Scientist: The nanobody covers a surface of a YARHG domain-containing protein where helices lie beside strands, mixing hydrophobic and polar side chains.

The target sequence is: MHATWVSLLVWVLLIPEYWVPAVPGREDLGDFRVGKWASAGEFPTLAECEQFRATTIGITSAQGALDAAARFNSGMCLDKEEAQKYLSR

The starting binder is: QVQLQESGGGLVQAGSSLRLACAATGSTSGILLMGWYRQAPGKQRGMVAIIFSTGITLYADSVKGRFTISRDNAKNTVYLQMNSLKPEDTATYYCHALSRGGGSSGSGFYEYWGQGTQVTVSS

The two are predicted to dock like this:
């Protein structure tokens, strides 16, 4: 007998915590990948998570914060179970 | 509703430090992020730093390494530590919060702004 827990319908916005060179030692190539993911918030629905992501993209891009805007552009809204796979690396 | 009150601005010489504070009161449990923006005369308001309820921080490129945003949850207060100040940092600094809920749509986000505090950096 397994208790069926409803996922609390928790959606996590993941954003890159920092970037690393896609080719180790070759920062001069300008090609980067996500080095580590971090949670920027939790939301009861996917729609709210995506709305938050869009809102923060709007705030950061309008204000010339290119690194910040890039983090939200690269962000992902995932349910909590899936998000944990990225956060536990 | 959220109310924001800034403090800590002033006139300082280049190279000095200053610490701004923003106290949040009211319905603060829904706050998802808080941050600092600044506006110099004749310029658009620009983001300086943001802190998320999860503790993640973001900075404008122009202040990275010099400014640090932090939060005291017990006081619902966000701070901006500004080191190595330059004349280019001269501006009115505004506290900002983004909060969940309460919108006319019933599912939006609301922005709240403080009145601003002046920071003037002389050479």
């Amino acid at each position: 007998m397994h208790a069926t827990w409803v996922s609390l319908l928790v959606w996590v916005l993941l954003i890159p915590e920092y970037w690393v060179p896609a080719v180790p030692g070759r920062e001069d190539l300008g090609d980067f990948r996500v080095g580590k993911w971090a949670s920027a918030g939790e939301f009861p629905t996917l729609a709210e998570c995506e709305q938050f992501r869009a809102t923060t993209i709007g705030i950061t891009s309008a204000q010339g914060a290119l690194d910040a805007a890039a983090r939200f552009n690269s962000g992902m809204c995932l349910d909590k179970e899936e998000a944990q796979k990225y956060l536990s690396r | 509703q959220v109310q924001l009150q800034e403090s800590g601005g002033g006139l300082v010489q280049a190279g000095s430090s200053l610490r701004l504070a923003c106290a949040a009161t009211g319905s603060t449990s829904g706050i998802l992020l808080m941050g600092w923006y600044r506006q110099a005369p004749g310029k658009q308001r620009g983001m300086v730093a943001i802190i998320f309820s999860t503790g993640i921080t973001l900075y404008a490129d122009s202040v990275k390494g010099r400014f640090t945003i932090s939060r005291d949850n017990a006081k619902n207060t966000v701070y901006l530590q500004m080191n190595s100040l330059k004349p280019e940092d001269t501006a009115t600094y505004y506290c900002h919060a983004l909060s969940r809920g309460g919108g006319s749509s019933g599912s939006g986000f609301y922005e709240y702004w403080g009145q601003g505090t002046q920071v003037t950096v002389s050479s």

Numbering runs sequentially along each chain, without an antibody scheme. How are the candidates judged?

Colleague: Each is compared with the parent, the best design so far. All structures and effects on binding are computed predictions, not measurements.

Scientist: What happens with phenylalanine 52 to methionine and threonine 54 to isoleucine, in the binder's CDR2 loop?

Colleague: The pair is expected to reduce affinity greatly. In the parent, binder Phe52 rests against target Ala40, Phe52 and Phe72, while Thr54 hydrogen-bonds to the backbone of target Ser39. Isoleucine's side chain cannot make that bond, but the candidate has no reliable pose, and neither mutation can be singled out.

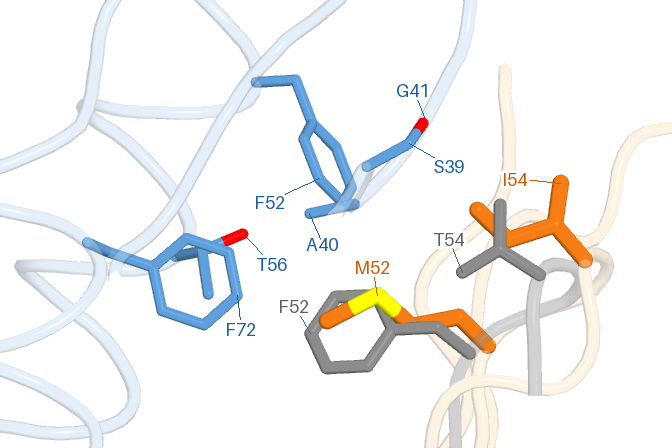
Phenylalanine 52 to methionine and threonine 54 to isoleucine, with old side chains gray, new ones orange, and target residues including Ser39, Phe52 and Phe72 blue. Throughout, dashed lines are the polar contacts of just the one model drawn; a bond that most other predictions lack is treated as absent in the text.

Scientist: And phenylalanine 52 to leucine, with serine 105 to proline in CDR3?

Colleague: This candidate is expected to enhance affinity and becomes the parent. Leu52 keeps the contacts with target Ala40 and Phe72, though not with target Phe52. Position 105 makes no steady contact before or after. Leucine may fit more easily, or proline may stiffen the loop; this comparison cannot separate them.

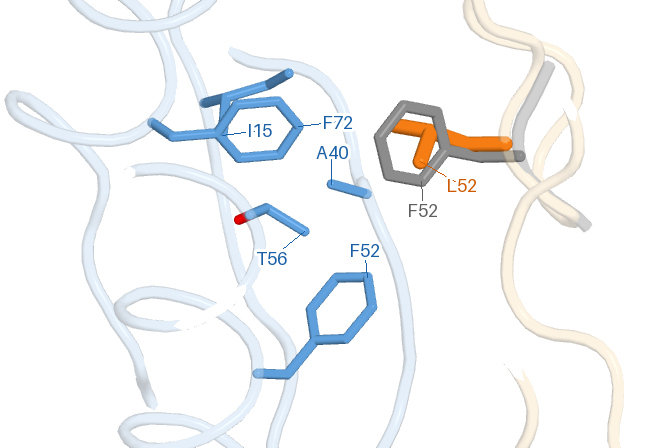
Phenylalanine 52 to leucine, near target Ala40, Phe52 and Phe72.

Scientist: What about leucine 33 to tyrosine, in CDR1?

Colleague: Predicted affinity is about the same, so the parent stays. Tyrosine still lies against target Phe52 and adds a hydrogen bond to target Thr56. Losses elsewhere may offset that: contacts with target Ile15 and Ile59, and binder Lys64's salt bridge to target Asp67.

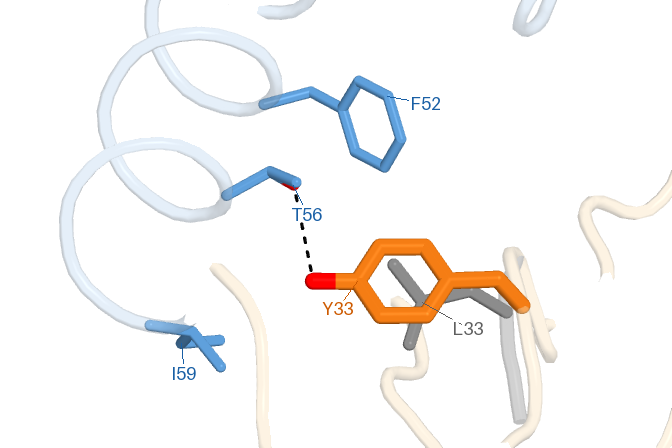
Leucine 33 to tyrosine, beside target Phe52, Thr56 and Ile59.

Scientist: In CDR3, how do leucine 98 to phenylalanine and glutamate 111 to glutamine fare?

Colleague: They are expected to reduce affinity sharply. Leu98 nestles against target Phe52, Thr55 and Ile59 along a helix, whereas Glu111 only grazes that isoleucine. The candidate cannot be placed with confidence. A ring might fit the helix poorly, but a charge is removed too.

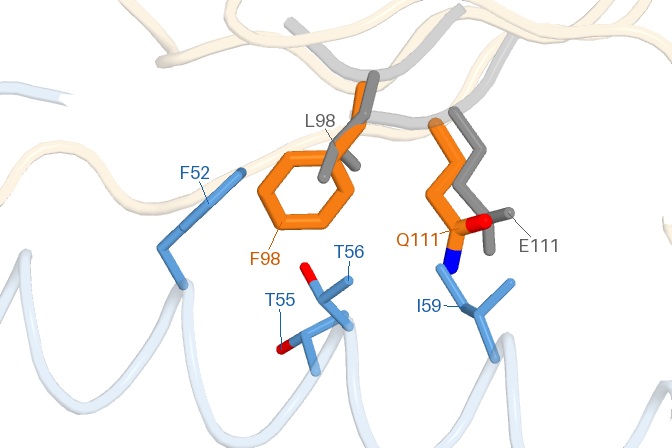
Leucine 98 to phenylalanine and glutamate 111 to glutamine, with target Phe52, Thr55 and Ile59.

Scientist: What of leucine 58 to asparagine in CDR2, plus glycine 108 to histidine in CDR3?

Colleague: Expect much reduced affinity, with no dependable pose. Leu58 covers target Ala68, Arg71 and Phe72, and Gly108 just brushes target Gln51. Polar asparagine may be a poor substitute in that hydrophobic packing, although replacing flexible glycine could also matter.

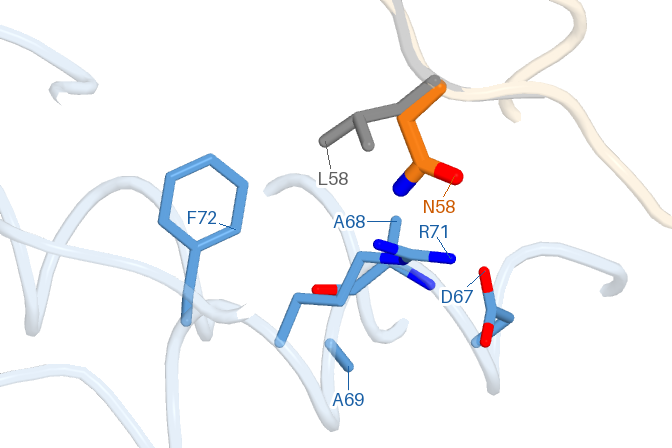
Leucine 58 to asparagine, overlaid on the parent's pose near target Ala68, Arg71 and Phe72.

Scientist: Suppose leucine 98 to tryptophan comes with phenylalanine 109 to arginine, also in CDR3?

Colleague: A large reduction in affinity is predicted. The parent's Phe109 lies against target Glu48, Gln51 and Phe52, sharing that last partner with Leu98. Adding bulk and charge around one aromatic ring plausibly disrupts the packing, but there is no trustworthy pose to show it.

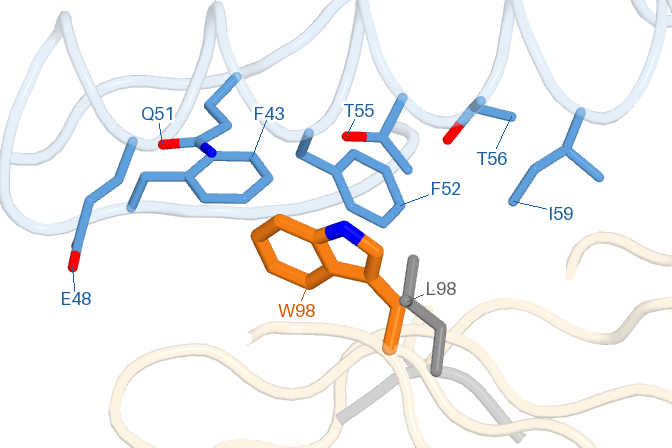
Leucine 98 to tryptophan, near target Phe52, Thr55 and Ile59.

Scientist: How about leucine 52 to threonine with leucine 98 to isoleucine?

Colleague: Together they are expected to reduce affinity. Thr52 keeps target Ala40 but loses Phe72, and Ile98 loses target Thr55. Binder Leu58 also leaves target Phe72, among other losses, while framework Trp113 gains target Gln63. Thinner hydrophobic packing is a likely cause, shared in unknown proportion.

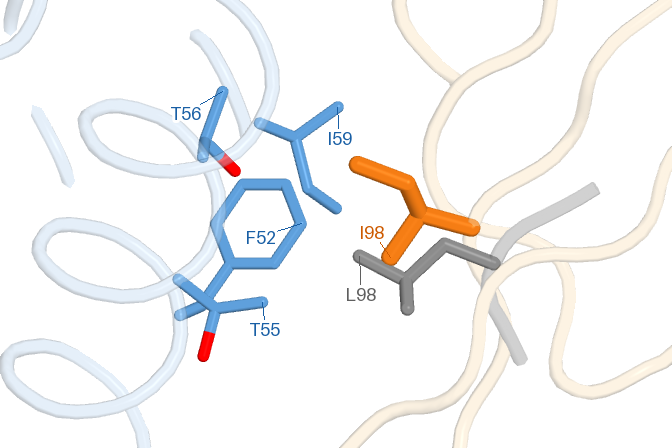
Leucine 98 to isoleucine, with target Phe52, Thr55 and Ile59.

Scientist: What does threonine 54 to serine do alone?

Colleague: It is expected to reduce affinity. Serine preserves the hydrogen bond to the target's Ser39 backbone but gives up packing against Ser39 and Ala40. Although binder Leu52 gains target Phe52, threonine's methyl group seems to supply something the hydroxyl alone cannot.

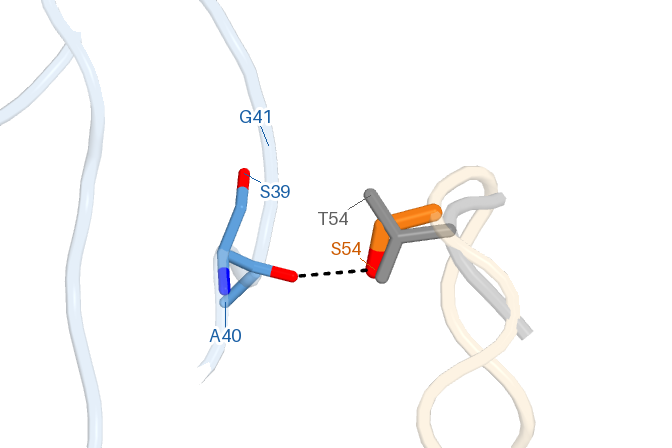
Threonine 54 to serine, beside target Ser39, Ala40 and Gly41.

Scientist: And threonine 54 to alanine with phenylalanine 109 to leucine?

Colleague: Reduced affinity is the prediction. Ala54 loses the hydrogen bond and only skims the strand, while Leu109 holds target Gln51 and Phe52 but not Glu48. Contacts with target Ala38 and Ile59 also drop away. Either smaller side chain could be responsible.

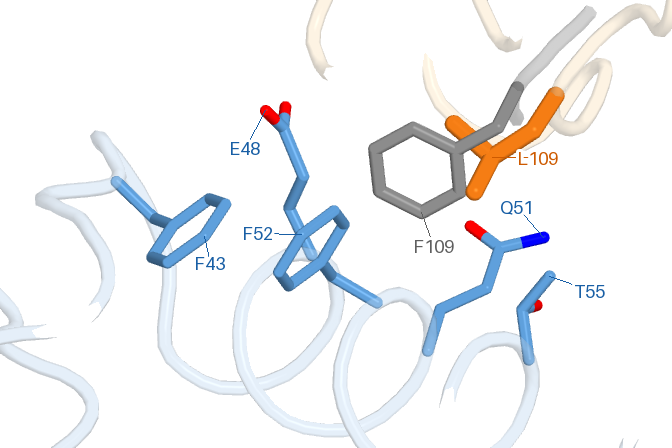
Phenylalanine 109 to leucine, near target Glu48, Gln51 and Phe52.

Scientist: What follows from isoleucine 56 to leucine, in CDR2?

Colleague: That mutation is expected to enhance affinity, and it is carried into the new parent. Both isomers touch Ile15 and Ala38 on the target's strands, but binder Leu52 now reaches target Phe52 as well. Moving the branch farther from the backbone may let the loop settle more snugly.

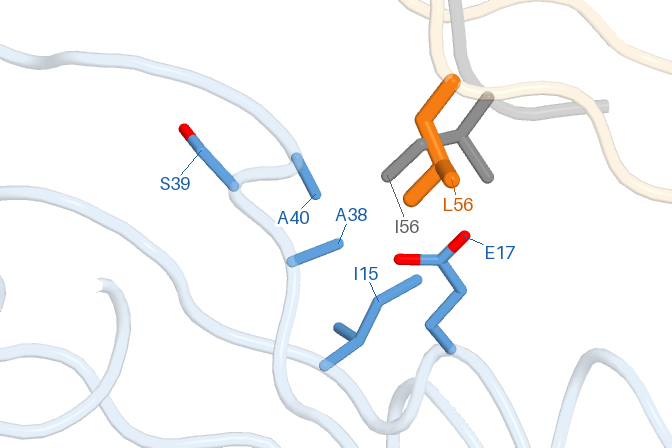
Isoleucine 56 to leucine, with target Ile15 and Ala38.

Scientist: And leucine 56 to valine?

Colleague: Valine is predicted to reduce affinity. It scarcely reaches target Ile15, Ala38 and Ser39, so it is probably too short. Binder Leu33 replaces Leu52 against target Phe52, and framework Met47 gains a backbone hydrogen bond to target Gln63, apparently without compensating.

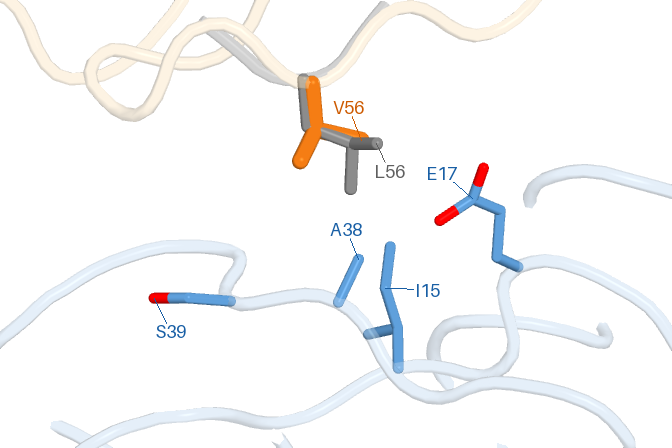
Leucine 56 to valine, near target Ile15, Ala38 and Ser39.

Scientist: How does proline 105 to arginine compare?

Colleague: Expected affinity is essentially unchanged, and the parent stays. Neither residue has a lasting partner on the target. Elsewhere, binder Arg100 gains a hydrogen bond to the backbone of target Glu42, while Leu58 loses target Arg71.

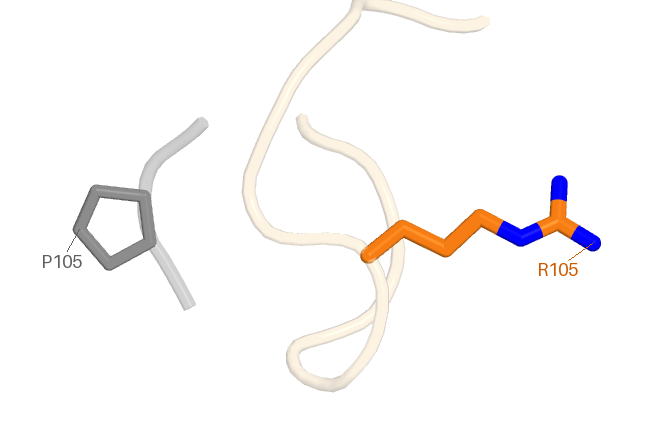
Proline 105 to arginine, with the parent overlaid on the candidate's pose.

Scientist: What about phenylalanine 109 to histidine?

Colleague: This is expected to reduce affinity. In the current parent, Phe109 spans target Glu48, Gln51, Phe52 and Thr55. Histidine loses the glutamate contact, keeps the others and hydrogen-bonds to the threonine. The larger, less polar ring appears to be worth more than that bond.

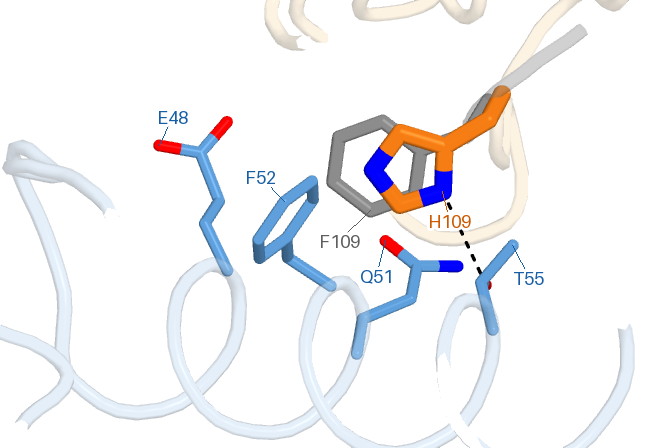
Phenylalanine 109 to histidine, with target Glu48, Gln51, Phe52 and Thr55.

Scientist: Take glycine 30 to serine in CDR1 and serine 99 to alanine in CDR3. What happens?

Colleague: Predicted affinity holds level, and neither is kept. Both positions lack steady target contact before and after, which is consistent with small substitutions being tolerated.

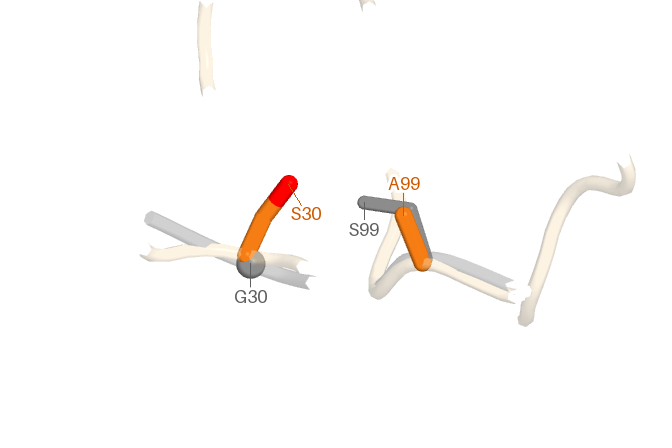
Glycine 30 to serine and serine 99 to alanine in the binder.

Scientist: And leucine 98 to phenylalanine by itself?

Colleague: It is expected to reduce affinity greatly. The ring meets the same target residues, Phe52, Thr55 and Ile59, while binder Leu52 loses target Phe52. Those contacts hardly explain so large an effect, though a shape mismatch might. This mutation could also account for the earlier result alongside glutamate 111 to glutamine.

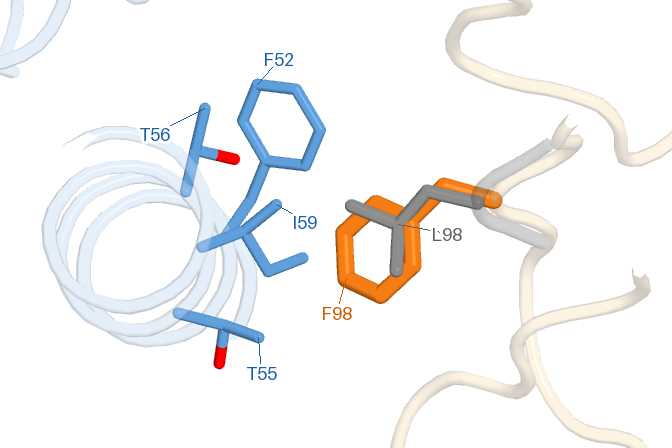
Leucine 98 to phenylalanine, beside target Phe52, Thr55 and Ile59.

Scientist: What do leucine 56 to tyrosine and leucine 98 to tyrosine give?

Colleague: Severely reduced affinity is expected. The leucines contact the target's strands and helix respectively, and no credible pose emerges for their replacements. That fits the other aromatic substitutions at 98, leaving Tyr56's own effect unknown.

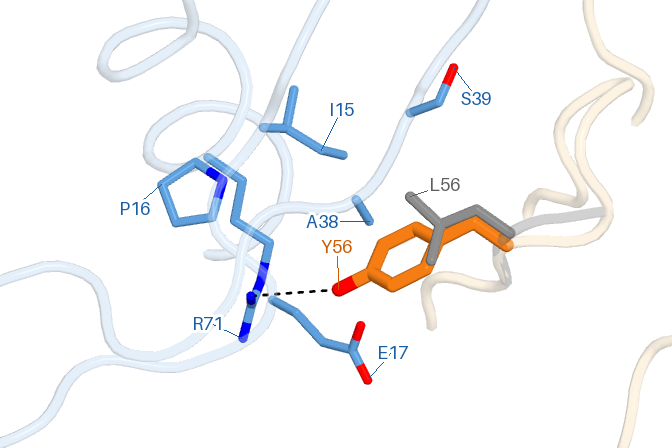
Leucine 56 to tyrosine, near target Ile15, Glu17 and Ala38.

Scientist: How about leucine 32 to tryptophan in CDR1, with isoleucine 50 to leucine in CDR2?

Colleague: The combination is expected to reduce affinity. Trp32 extends beyond target Phe52 to Phe43 and Glu48, but Leu50 only grazes target Phe72, where Ile50 sits closely. Binder Leu33 gains target Phe52 as Leu52 loses it, and Thr54 loses target Ala40. Looser CDR2 packing may outweigh the CDR1 gains, whichever mutation causes it.

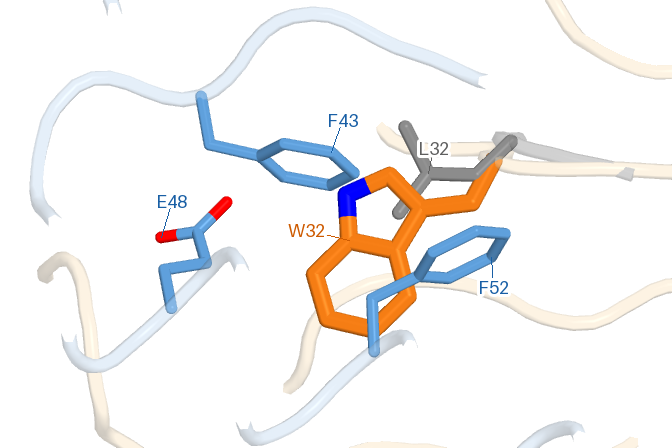
Leucine 32 to tryptophan, with target Phe43, Glu48 and Phe52.

Scientist: What does glycine 108 to serine do?

Colleague: No real change in affinity is predicted, so glycine stays. Either residue merely brushes target Gln51, and binder Leu32's added contact with target Phe43 brings no evident benefit.

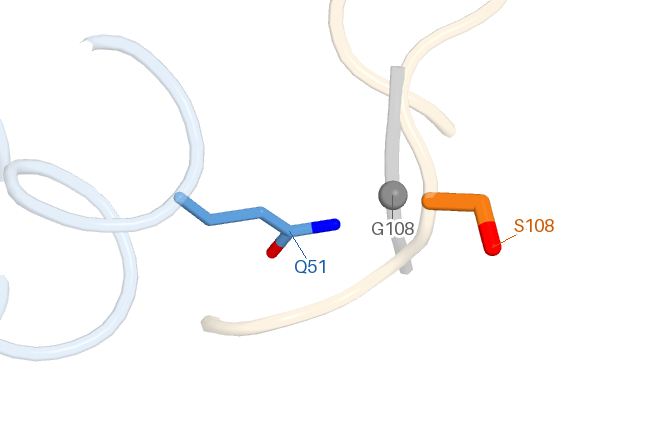
Glycine 108 to serine, beside target Gln51.

Scientist: And proline 105 to serine, restoring the starting residue?

Colleague: Affinity is expected to stay about the same, and the parent keeps proline. Neither residue steadily engages the target. This suggests that phenylalanine 52 to leucine supplies the gain in the earlier pair.

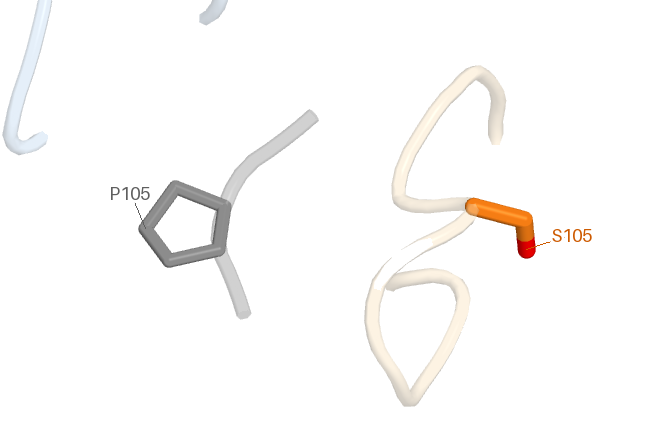
Proline 105 to serine, with the parent overlaid on the candidate's pose.

Scientist: Which design comes out best overall?

Colleague: It combines phenylalanine 52 to leucine, isoleucine 56 to leucine and serine 105 to proline. Its interface is confidently modelled, and it is expected to have much higher affinity than the start.

Its sequence is: QVQLQESGGGLVQAGSSLRLACAATGSTSGILLMGWYRQAPGKQRGMVAIILSTGLTLYADSVKGRFTISRDNAKNTVYLQMNSLKPEDTATYYCHALSRGGGSPGSGFYEYWGQGTQVTVSS

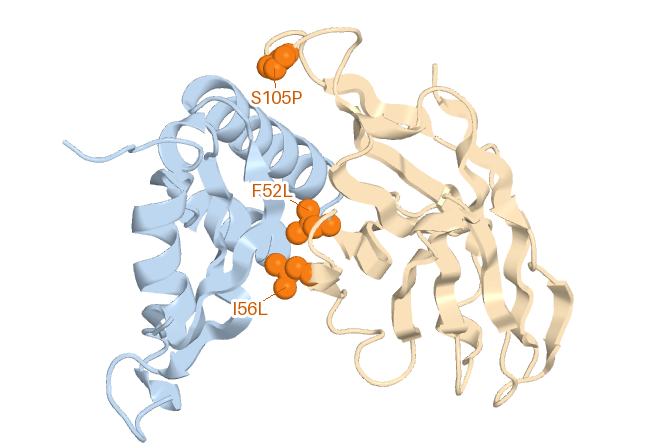
The whole final complex, with the target pale blue, the binder pale orange and side chains that differ from the start as orange spheres.

Scientist: So what does this target want from a binder?

Colleague: The predictions favor closely fitted hydrophobic side chains around target Phe52 and Phe72. In CDR3, that means leucine at 98 and phenylalanine at 109 along the helix. In CDR2, it means leucine at 52, leucine at 56 reaching target Ile15 and Ala38, and threonine at 54 for both packing and a hydrogen bond to the target backbone.

Binder Leu32, Ile50 and Leu58 complete the aromatic residues' cover, though they are changed only in pairs. Binder Arg100's salt bridge to target Glu48 and the framework contacts with target Gln63 are modelled but never directly probed.

The predictions argue against an aromatic ring at 98, shorter side chains at 54 or 56, and trading packing for a hydrogen bond at 109. Positions 30, 99, 105 and 108 tolerate some substitutions but show no predicted gain.